# Residue replacements in a nanobody against a NifU family protein

The target is a bacterial NifU family protein: MTNDPLTITDAADASETTDTESDSEVTFEPIDLDTLNETIEYIRPALQSDGGDMVLLGANEGKVTIQLVGACGGCPMSTMTLTAGIERILRDRVPGVNEVIAV

The starting binder is a nanobody, numbered sequentially along its chain: QVQLVESGGGVVQPGRSLRLSCAASGFTSDVIVEGWYRQAPGKQRELVASINIVFGTINYADSVKGRFTISRDNSKNTMYLQMNSLKPEDTAVYYCATKVWEDGETPYYWGQGTQVTVSS

The two are predicted to dock like this:
């Protein structure tokens, strides 16, 4: 049996609730924009320590859209890894965030 | 109030090893980066090794790659620097530092430093 690093975050969501047959479809909760902005400013120095930065482009319907810039923004593999980390933090700290999309 | 206390410095011969410890206490804020810096006489303080706590990335200065290893023990809130194959050019005061998030600011907190001297 192989443990995929992201299996817990996406596979469990696909199969669990008995009261909704569309188990990945959740009732929309508005993104708490004040908490989002505060959390972004917490994350930004961490990106800057690695030579990068980010720009918040939008927040709607559970989706936060960002642009990674500098050393963080040029490589697809680095972008995917950083976006997953940012997504984990935002989902944990910001009510209403379900996913993060890097463009 | 954040306090950082280094230990483990000393005088050693080239080729030997030392392990530095940095015990941290008083954190009430989110940690962003933890690291080891060093300053030799007449030189600017330079990064030796760091852990980006937010993203889990570890960075080493080129001069220490393969010889030094940074690690943490989360249960003891302690960071370590294992220094192997020490060279005279590693002689410096070594500082631990942590960059934290505090109410919209990202201050660094620094230890007082521990001397490492590598000489015959």
């Amino acid at each position: 049996m192989t443990n995929d690093p992201l299996t817990i975050t996406d596979a469990a969501d696909a199969s669990e609730t008995t009261d909704t047959e569309s188990d990945s479809e959740v009732t929309f909760e508005p993104i708490d924009l004040d908490t989002l902005n505060e959390t972004i400013e917490y994350i930004r120095p961490a990106l800057q320590s690695d030579g990068g930065d980010m720009v918040l482009l939008g927040a709607n319907e559970g989706k936060v859209t960002i642009q990674l810039v500098g050393a963080c923004g040029g490589c697809p593999m680095s972008t995917m890894t950083l976006t997953a980390g940012i997504e984990r933090i935002l989902r944990d700290r910001v009510p209403g965030v379900n996913e993060v999309i890097a463009v | 109030q954040v306090q950082l206390v280094e230990s483990g410095g000393g005088v050693v011969q080239p080729g030997r090893s030392l392990r530095l410890s940095c015990a941290a206490s008083g954190f009430t804020s989110d940690v962003i980066v933890e690291g080891w810096y060093r300053q030799a006489p007449g030189k600017q303080r330079e990064l030796v090794a760091s852990i980006n706590i937010v993203f889990g990335t570890i960075n080493y200065a080129d001069s220490v790659k393969g010889r030094f290893t940074i690690s943490r023990d989360n249960s003891k809130n302690t960071m370590y620097l294992q220094m192997n194959s020490l060279k005279p050019e590693d002689t410096a005061v070594y500082y631990c530092a942590t960059k934290v998030w505090e109410d919209g600011e990202t201050p660094y907190y620094w230890g007082q430093g521990t001397q490492v001297t590598v000489s015959s």

No binder here has been made or tested; all structures and binding effects are predictions.

## Design 1: p.Ile32Val, p.Trp101Gln, p.Thr106Asp

Binder Ile32, in CDR1, rests against target Tyr42, Pro45 and Ala46. In CDR3, Trp101 meets target Glu41 and Tyr42, and Thr106 meets target Pro45. Of the starting binder and this variant, the better predicted binder is the former, which remains the running best. The variant cannot be placed reliably, perhaps because the replacements together remove nonpolar surface facing the target helix.

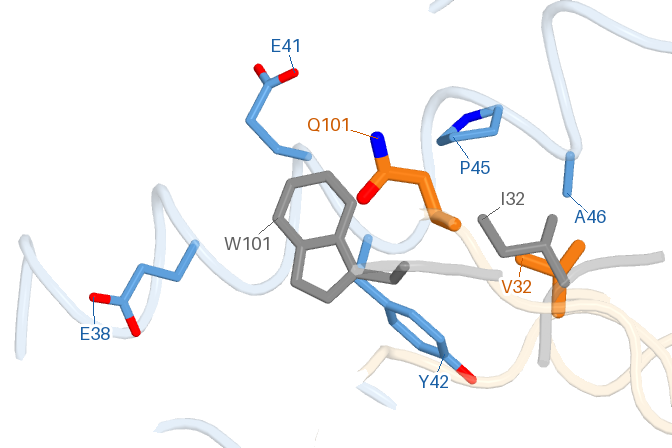
Binder p.Trp101Gln and p.Ile32Val, with old side chains gray, new ones orange, and target Glu38, Glu41, Tyr42, Pro45 and Ala46 blue. In every panel, a dashed line is a polar contact in that particular model; the text counts only contacts that most of the models share.

## Design 2: p.Ile53His, p.Thr57Tyr, p.Trp101Arg

In CDR2, Ile53 has no lasting target contact and Thr57 hydrogen-bonds to target Asp50. Binder Trp101 lies against target Glu41 and Tyr42. What these replacements do to predicted binding is strengthen it, and all three are carried forward.

Binder Tyr57 keeps the hydrogen bond while lying against target Asp50, Pro76 and Met77. Binder Arg101 touches target Tyr42 and hydrogen-bonds to its backbone; binder His53 finds no steady partner. These gains plausibly outweigh two losses: binder Asp30's salt bridge to target Arg93 and binder Ile32's contact with Tyr42.

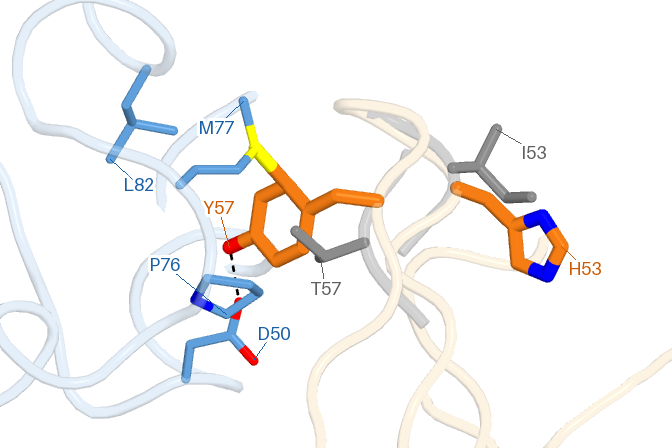
Binder p.Thr57Tyr and p.Ile53His with target Asp50, Pro76, Met77 and Leu82.

## Design 3: p.Asp30Glu, p.Val54Ala, p.Arg101Ser

Asp30 in CDR1 grazes target Tyr42, Val54 in CDR2 covers target Ala46, and binder Arg101 bonds to the Tyr42 backbone. With these replacements, the binder is expected to bind far less tightly. No dependable complex emerges; shortening two contacting side chains may be responsible.

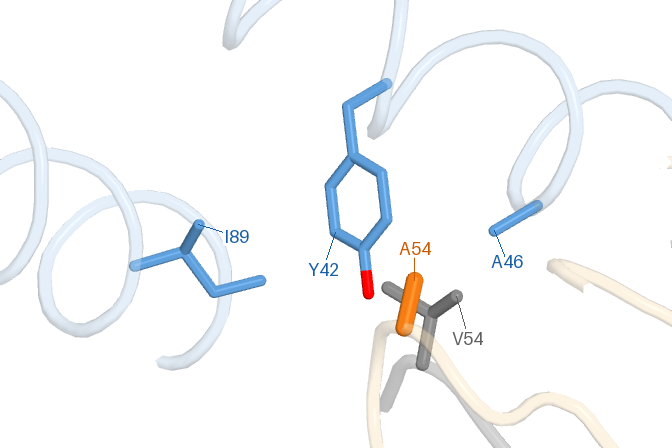
Binder p.Val54Ala with target Tyr42, Ala46 and Ile89.

## Design 4: p.Val33Ala, p.Tyr57Phe, p.Arg101Gln

Val33 in CDR1 touches target Ser49, while binder Tyr57 and Arg101 hydrogen-bond to target Asp50 and Tyr42, respectively. Of the running best and this variant, the better predicted binder is by far the running best. The variant's placement is uncertain. Phenylalanine lacks the hydroxyl needed to bond with Asp50, but that loss is not tested separately.

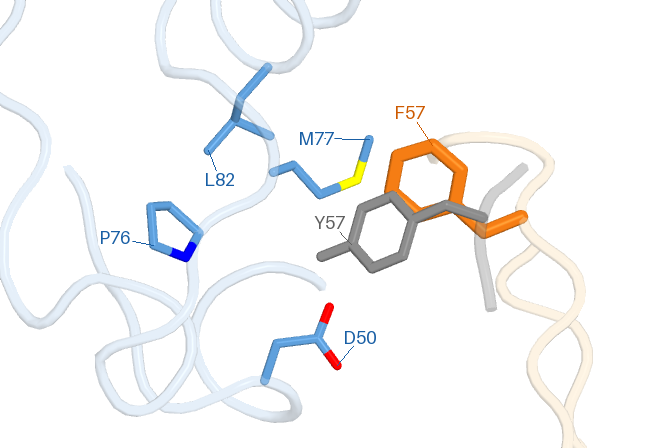
Binder p.Tyr57Phe with target Asp50, Pro76, Met77 and Leu82.

## Design 5: p.Ile32Leu, p.Val33Ile, p.Lys99Gly

Binder Ile32 contacts target Pro45 and Ala46, and binder Val33 contacts target Ser49. Lys99 in CDR3 leans on Pro45 and hydrogen-bonds to its backbone. The predicted effect is to weaken binding greatly, and the new contacts are unresolved. Glycine removes the lysine side chain and may loosen CDR3, though either CDR1 replacement could also contribute.

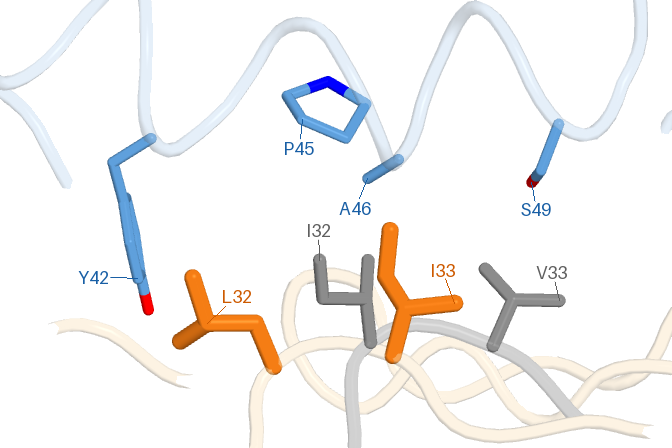
Binder p.Ile32Leu and p.Val33Ile with target Tyr42, Pro45, Ala46 and Ser49.

## Design 6: p.Val33Leu, p.Phe55Lys, p.Tyr57Trp

Phe55 in CDR2 sits among target Ile43, Ala46, Leu47, Leu82, Gly85, Ile86 and Ile89. Binder Val33 meets target Ser49, and binder Tyr57 spans target Asp50, Pro76 and Met77. With these replacements, much looser binding is expected. No reliable binding mode appears. Burying a charged lysine in a hydrophobic patch is a likely cost, although it is not isolated here.

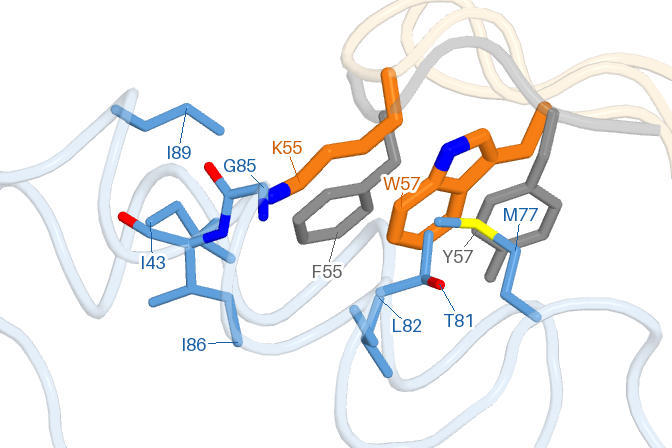
Binder p.Tyr57Trp and p.Phe55Lys, overlaid on the earlier design's pose, with target Ile43, Met77, Thr81, Leu82, Gly85, Ile86 and Ile89.

## Design 7: p.Val31Leu, p.Val33Ile, p.Pro107Val

Neither Val31 in CDR1 nor Pro107 in CDR3 steadily touches the target; binder Val33 meets target Ser49. Of the two designs, the better predicted binder is the variant, which becomes the running best.

Binder Leu31 brushes target Tyr42, and binder Ile33 brushes target Pro45, Ala46 and Ser49; binder Val107 gains no steady contact. Binder Asp30 and Ile32 settle back against Tyr42, and Asp30 recovers its salt bridge to target Arg93, although binder Arg101 loses its hydrogen bond to the Tyr42 backbone. The benefit may come indirectly, from a better-seated CDR1.

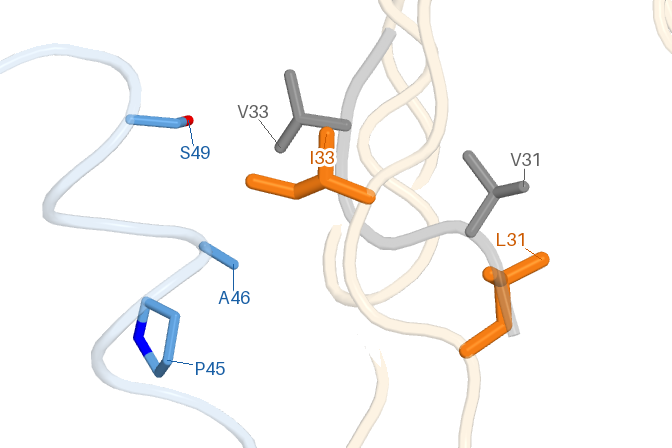
Binder p.Val33Ile and p.Val31Leu with target Pro45, Ala46 and Ser49.

## Design 8: p.Asp103Ser

Asp103 in CDR3 has no consistent target partner. What p.Asp103Ser does to predicted binding is leave it about as it is, and it is not retained. Serine also lacks a partner, which probably explains the indifference.

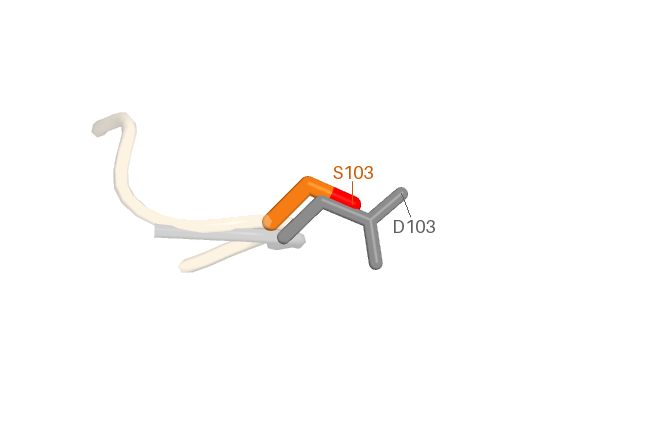
Binder p.Asp103Ser, with no target residue near enough to draw.

## Design 9: p.Asn59Lys, p.Arg101Asn, p.Gly104Asp

Asn59 in CDR2 hydrogen-bonds to target Asp50. Binder Arg101 now lies along target Glu38, Glu41 and Tyr42 and forms a salt bridge with Glu38, which Gly104 in CDR3 grazes. With these replacements, the binder is expected to bind far less tightly.

Binder Lys59 gains a salt bridge to Asp50, but binder Asn101 only skims Tyr42, and binder Asp104 puts negative charge beside Glu38. Exchanging attraction for repulsion there probably outweighs the new bridge.

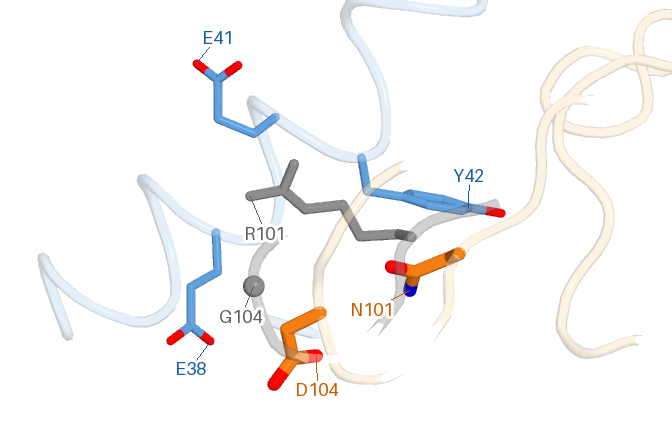
Binder p.Arg101Asn and p.Gly104Asp with target Glu38, Glu41 and Tyr42.

## Design 10: p.Thr106Ile

Binder Thr106 lightly touches target Glu41 and Pro45. Between the running best and this variant, the prediction strongly favors the running best. The variant has no trustworthy placement, and threonine's light contacts do not explain so large an effect.

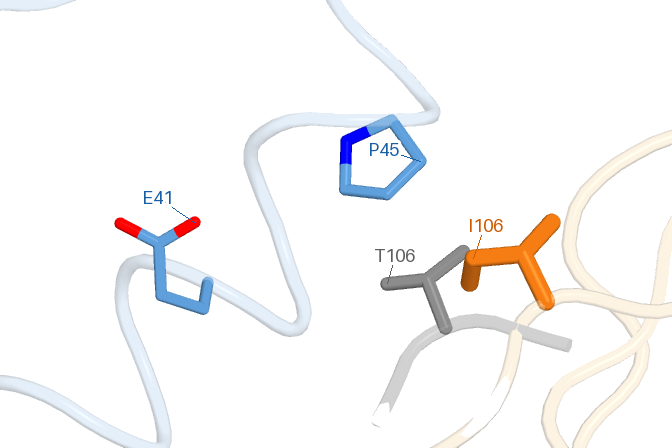
Binder p.Thr106Ile with target Glu41 and Pro45.

## Design 11: p.Asp30Gly, p.Asn52Glu, p.Phe55Tyr

Binder Asp30 pairs with target Arg93, Asn52 in CDR2 hydrogen-bonds to the backbone of target Ala46, and binder Phe55 occupies the hydrophobic patch. These replacements are predicted to weaken binding sharply, leaving the complex ill defined. Each could contribute: glycine cannot form a salt bridge, glutamate cannot donate a hydrogen bond as asparagine does, and tyrosine brings a hydroxyl into nonpolar surroundings.

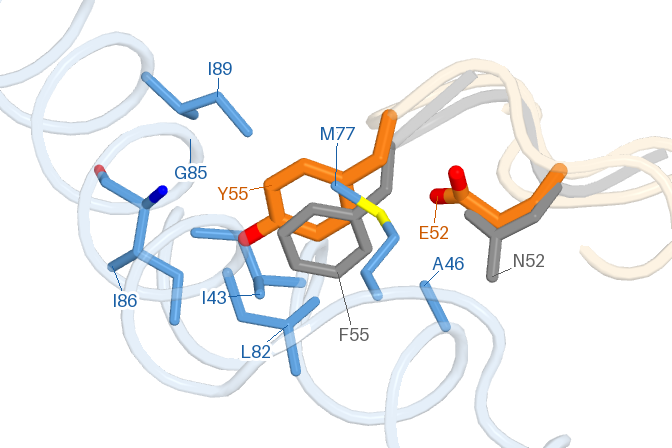
Binder p.Phe55Tyr and p.Asn52Glu, overlaid on the earlier design's pose, with target Ile43, Ala46, Met77, Leu82, Gly85, Ile86 and Ile89.

## Design 12: p.Asp30Asn

Binder Asp30 rests on target Tyr42 and forms a salt bridge with target Arg93. With p.Asp30Asn, the binder is expected to bind about as tightly, so aspartate stays. Asparagine keeps the Tyr42 contact and hydrogen-bonds to Arg93, suggesting that a neutral polar partner suffices.

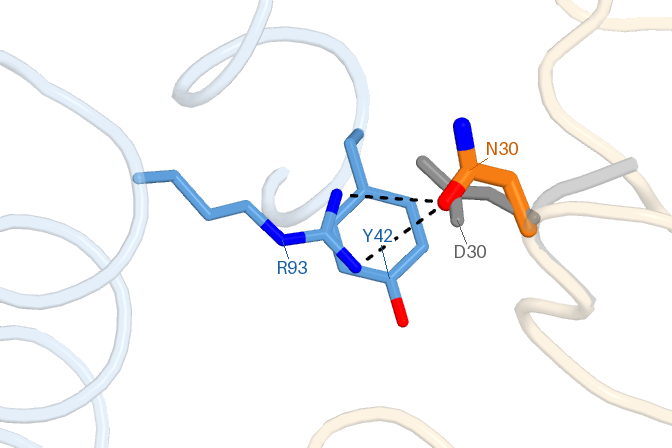
Binder p.Asp30Asn with target Tyr42 and Arg93.

## Design 13: p.Asp30Thr, p.Ile33Phe, p.Tyr57Lys

Binder Asp30 engages target Tyr42 and Arg93; binder Ile33 skims target Pro45, Ala46 and Ser49; binder Tyr57 spans target Asp50, Pro76 and Met77. Of the two designs, the running best is much the better predicted binder. The variant's contacts cannot be assigned. Losing the ring at position 57 or crowding position 33 may be to blame.

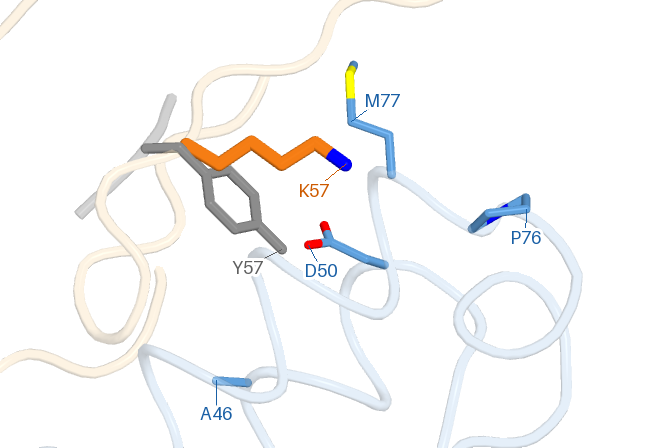
Binder p.Tyr57Lys with target Ala46, Asp50, Pro76 and Met77.

## Design 14: p.Asp30Ser, p.Ile32Tyr, p.Tyr57Lys

Binder Asp30 and Tyr57 start with those same contacts, and binder Ile32 fits against target Tyr42, Pro45 and Ala46. What this set does to predicted binding is weaken it severely. No clear binding geometry results. Lysine could in principle pair with target Asp50, but any such attraction appears insufficient in either combination.

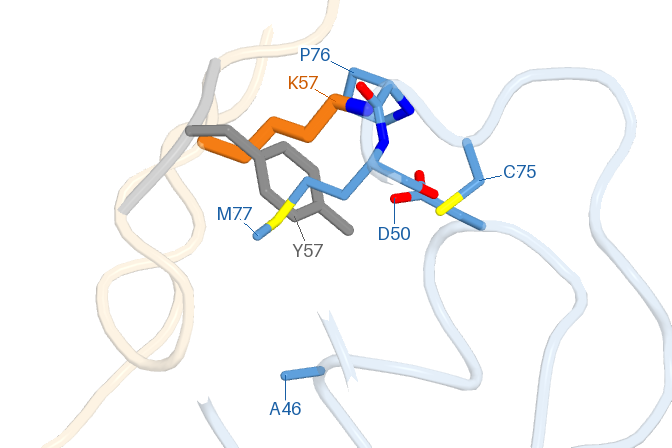
Binder p.Tyr57Lys, overlaid on the earlier design's pose, with target Ala46, Asp50, Cys75, Pro76 and Met77.

## Design 15: p.Val54Phe

Binder Val54 nestles against target Tyr42, Ile43 and Ala46. With p.Val54Phe, the binder is expected to bind far less tightly. It cannot be positioned with confidence, plausibly because the space against the helix is too small for a phenyl ring.

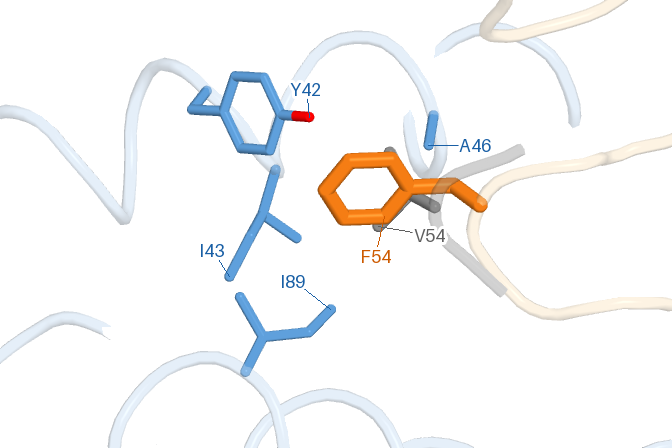
Binder p.Val54Phe with target Tyr42, Ile43, Ala46 and Ile89.

## Design 16: p.Tyr108Gln

Tyr108 in CDR3 makes no persistent target contact. Of the running best and this variant, the better predicted binder is the variant, so the replacement is carried forward. Glutamine makes no persistent contact either, so the contacts leave the gain unexplained.

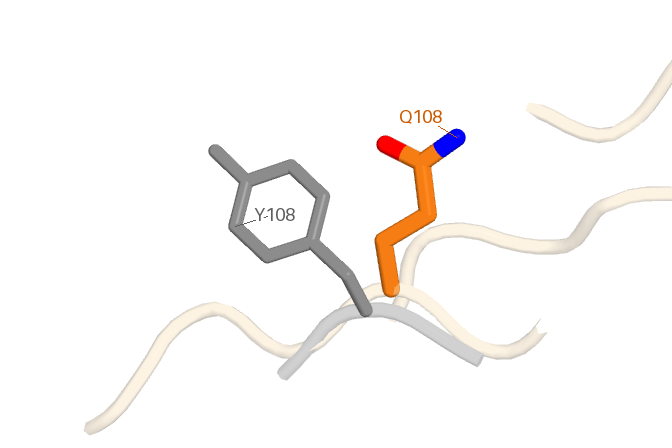
Binder p.Tyr108Gln, with no target residue near enough to draw.

## Design 17: p.Ile33Leu, p.Phe55Leu, p.Arg101Tyr

Binder Ile33 grazes the target helix, binder Phe55 contacts target Ile43, Ala46, Leu47, Met77, Leu82 and Ile86, and binder Arg101 pairs with target Glu38. The predicted effect of replacing them is to weaken binding greatly.

Binder Leu55 reaches only Ala46 and Leu47, and binder Tyr101 only target Tyr42. Binder Asp30 and Ile32 lose their packing against Tyr42, and the bridge to target Arg93 breaks. Binder Leu33 and Lys99 engage target Ser49, and binder Tyr57 reaches Leu82, but these gains apparently cannot offset the lost packing and salt bridges.

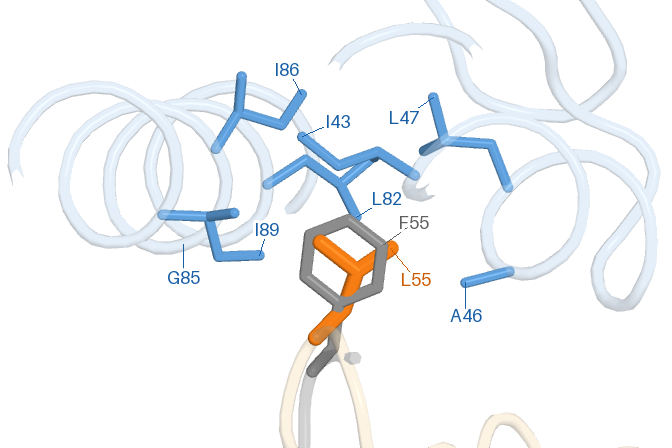
Binder p.Phe55Leu with target Ile43, Ala46, Leu47, Leu82, Gly85, Ile86 and Ile89.

## Design 18: p.Tyr57Trp

Binder Tyr57 hydrogen-bonds to target Asp50 and lies against it and target loop residues Cys75, Pro76 and Met77. With p.Tyr57Trp, the binder is expected to bind less tightly. Tryptophan keeps most of the packing but loses the hydrogen bond and the Cys75 contact. These losses probably outweigh a new hydrogen bond between binder Leu31's backbone and target Tyr42.

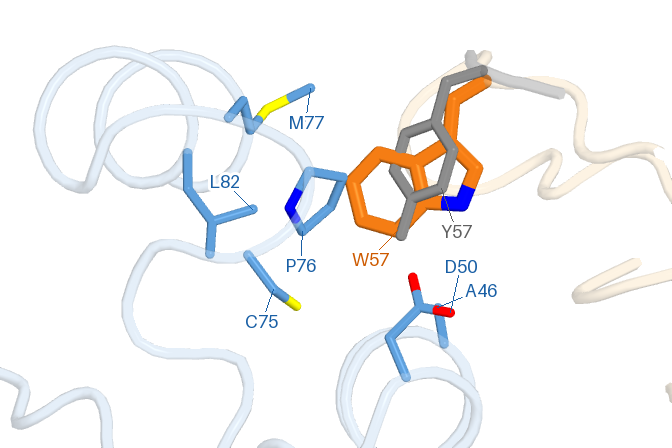
Binder p.Tyr57Trp with target Ala46, Asp50, Cys75, Pro76, Met77 and Leu82.

## Design 19: p.Ile32Leu

Binder Ile32 sits against target Tyr42, Pro45 and Ala46. Of the two designs, the better predicted binder is the running best, by a wide margin. The variant yields no dependable complex. Leucine and isoleucine are isomers, so side-chain branching seems to matter here, and this replacement alone could account for the outcome of design 5.

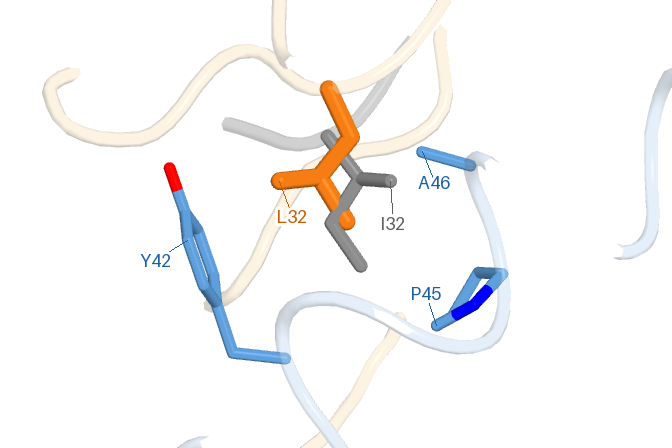
Binder p.Ile32Leu with target Tyr42, Pro45 and Ala46.

## The overall best design

Design 16 is the overall best and is predicted to bind far better than the start. It carries p.Val31Leu, p.Val33Ile, p.Ile53His, p.Thr57Tyr, p.Trp101Arg, p.Pro107Val and p.Tyr108Gln, and its interface is modelled with confidence.

Its sequence is: QVQLVESGGGVVQPGRSLRLSCAASGFTSDLIIEGWYRQAPGKQRELVASINHVFGYINYADSVKGRFTISRDNSKNTMYLQMNSLKPEDTAVYYCATKVREDGETVQYWGQGTQVTVSS

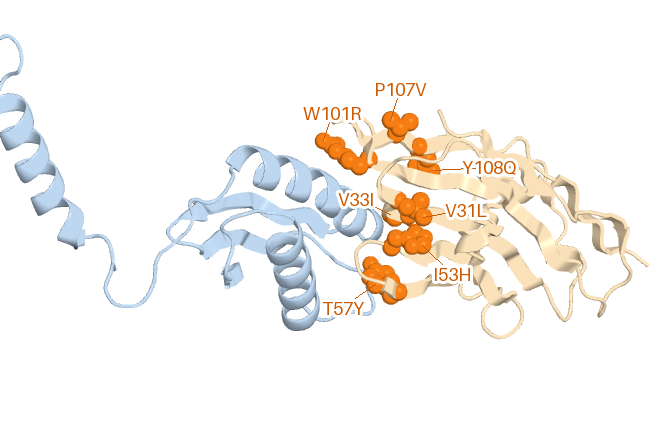
The final complex, with the target pale blue, the binder pale orange, and side chains that differ from the start as orange spheres.

## What this target wants from a binder

In CDR2, the predictions favor phenylalanine at position 55 for the target's hydrophobic patch, compact valine at 54, and tyrosine at 57, which both bonds to target Asp50 and covers the neighboring loop. Binder Asn52 and Asn59 add hydrogen bonds to the target's Ala46 backbone and Asp50.

In CDR1, they favor isoleucine at 32 against the target helix, and aspartate or asparagine at 30 facing target Arg93. In CDR3, they favor arginine at 101 near target Glu38 and Glu41, threonine at 106 and, for unclear reasons, glutamine at 108. The preferences at 55 and 101 are inferred from combined replacements, as is any benefit from binder Leu31, Ile33, His53 or Val107.

Single replacements argue against leucine at binder position 32, phenylalanine at 54, tryptophan at 57 and isoleucine at 106. Less directly, the predictions disfavor charged, polar or smaller residues at 55, lysine at 57, and negative charge beside target Glu38.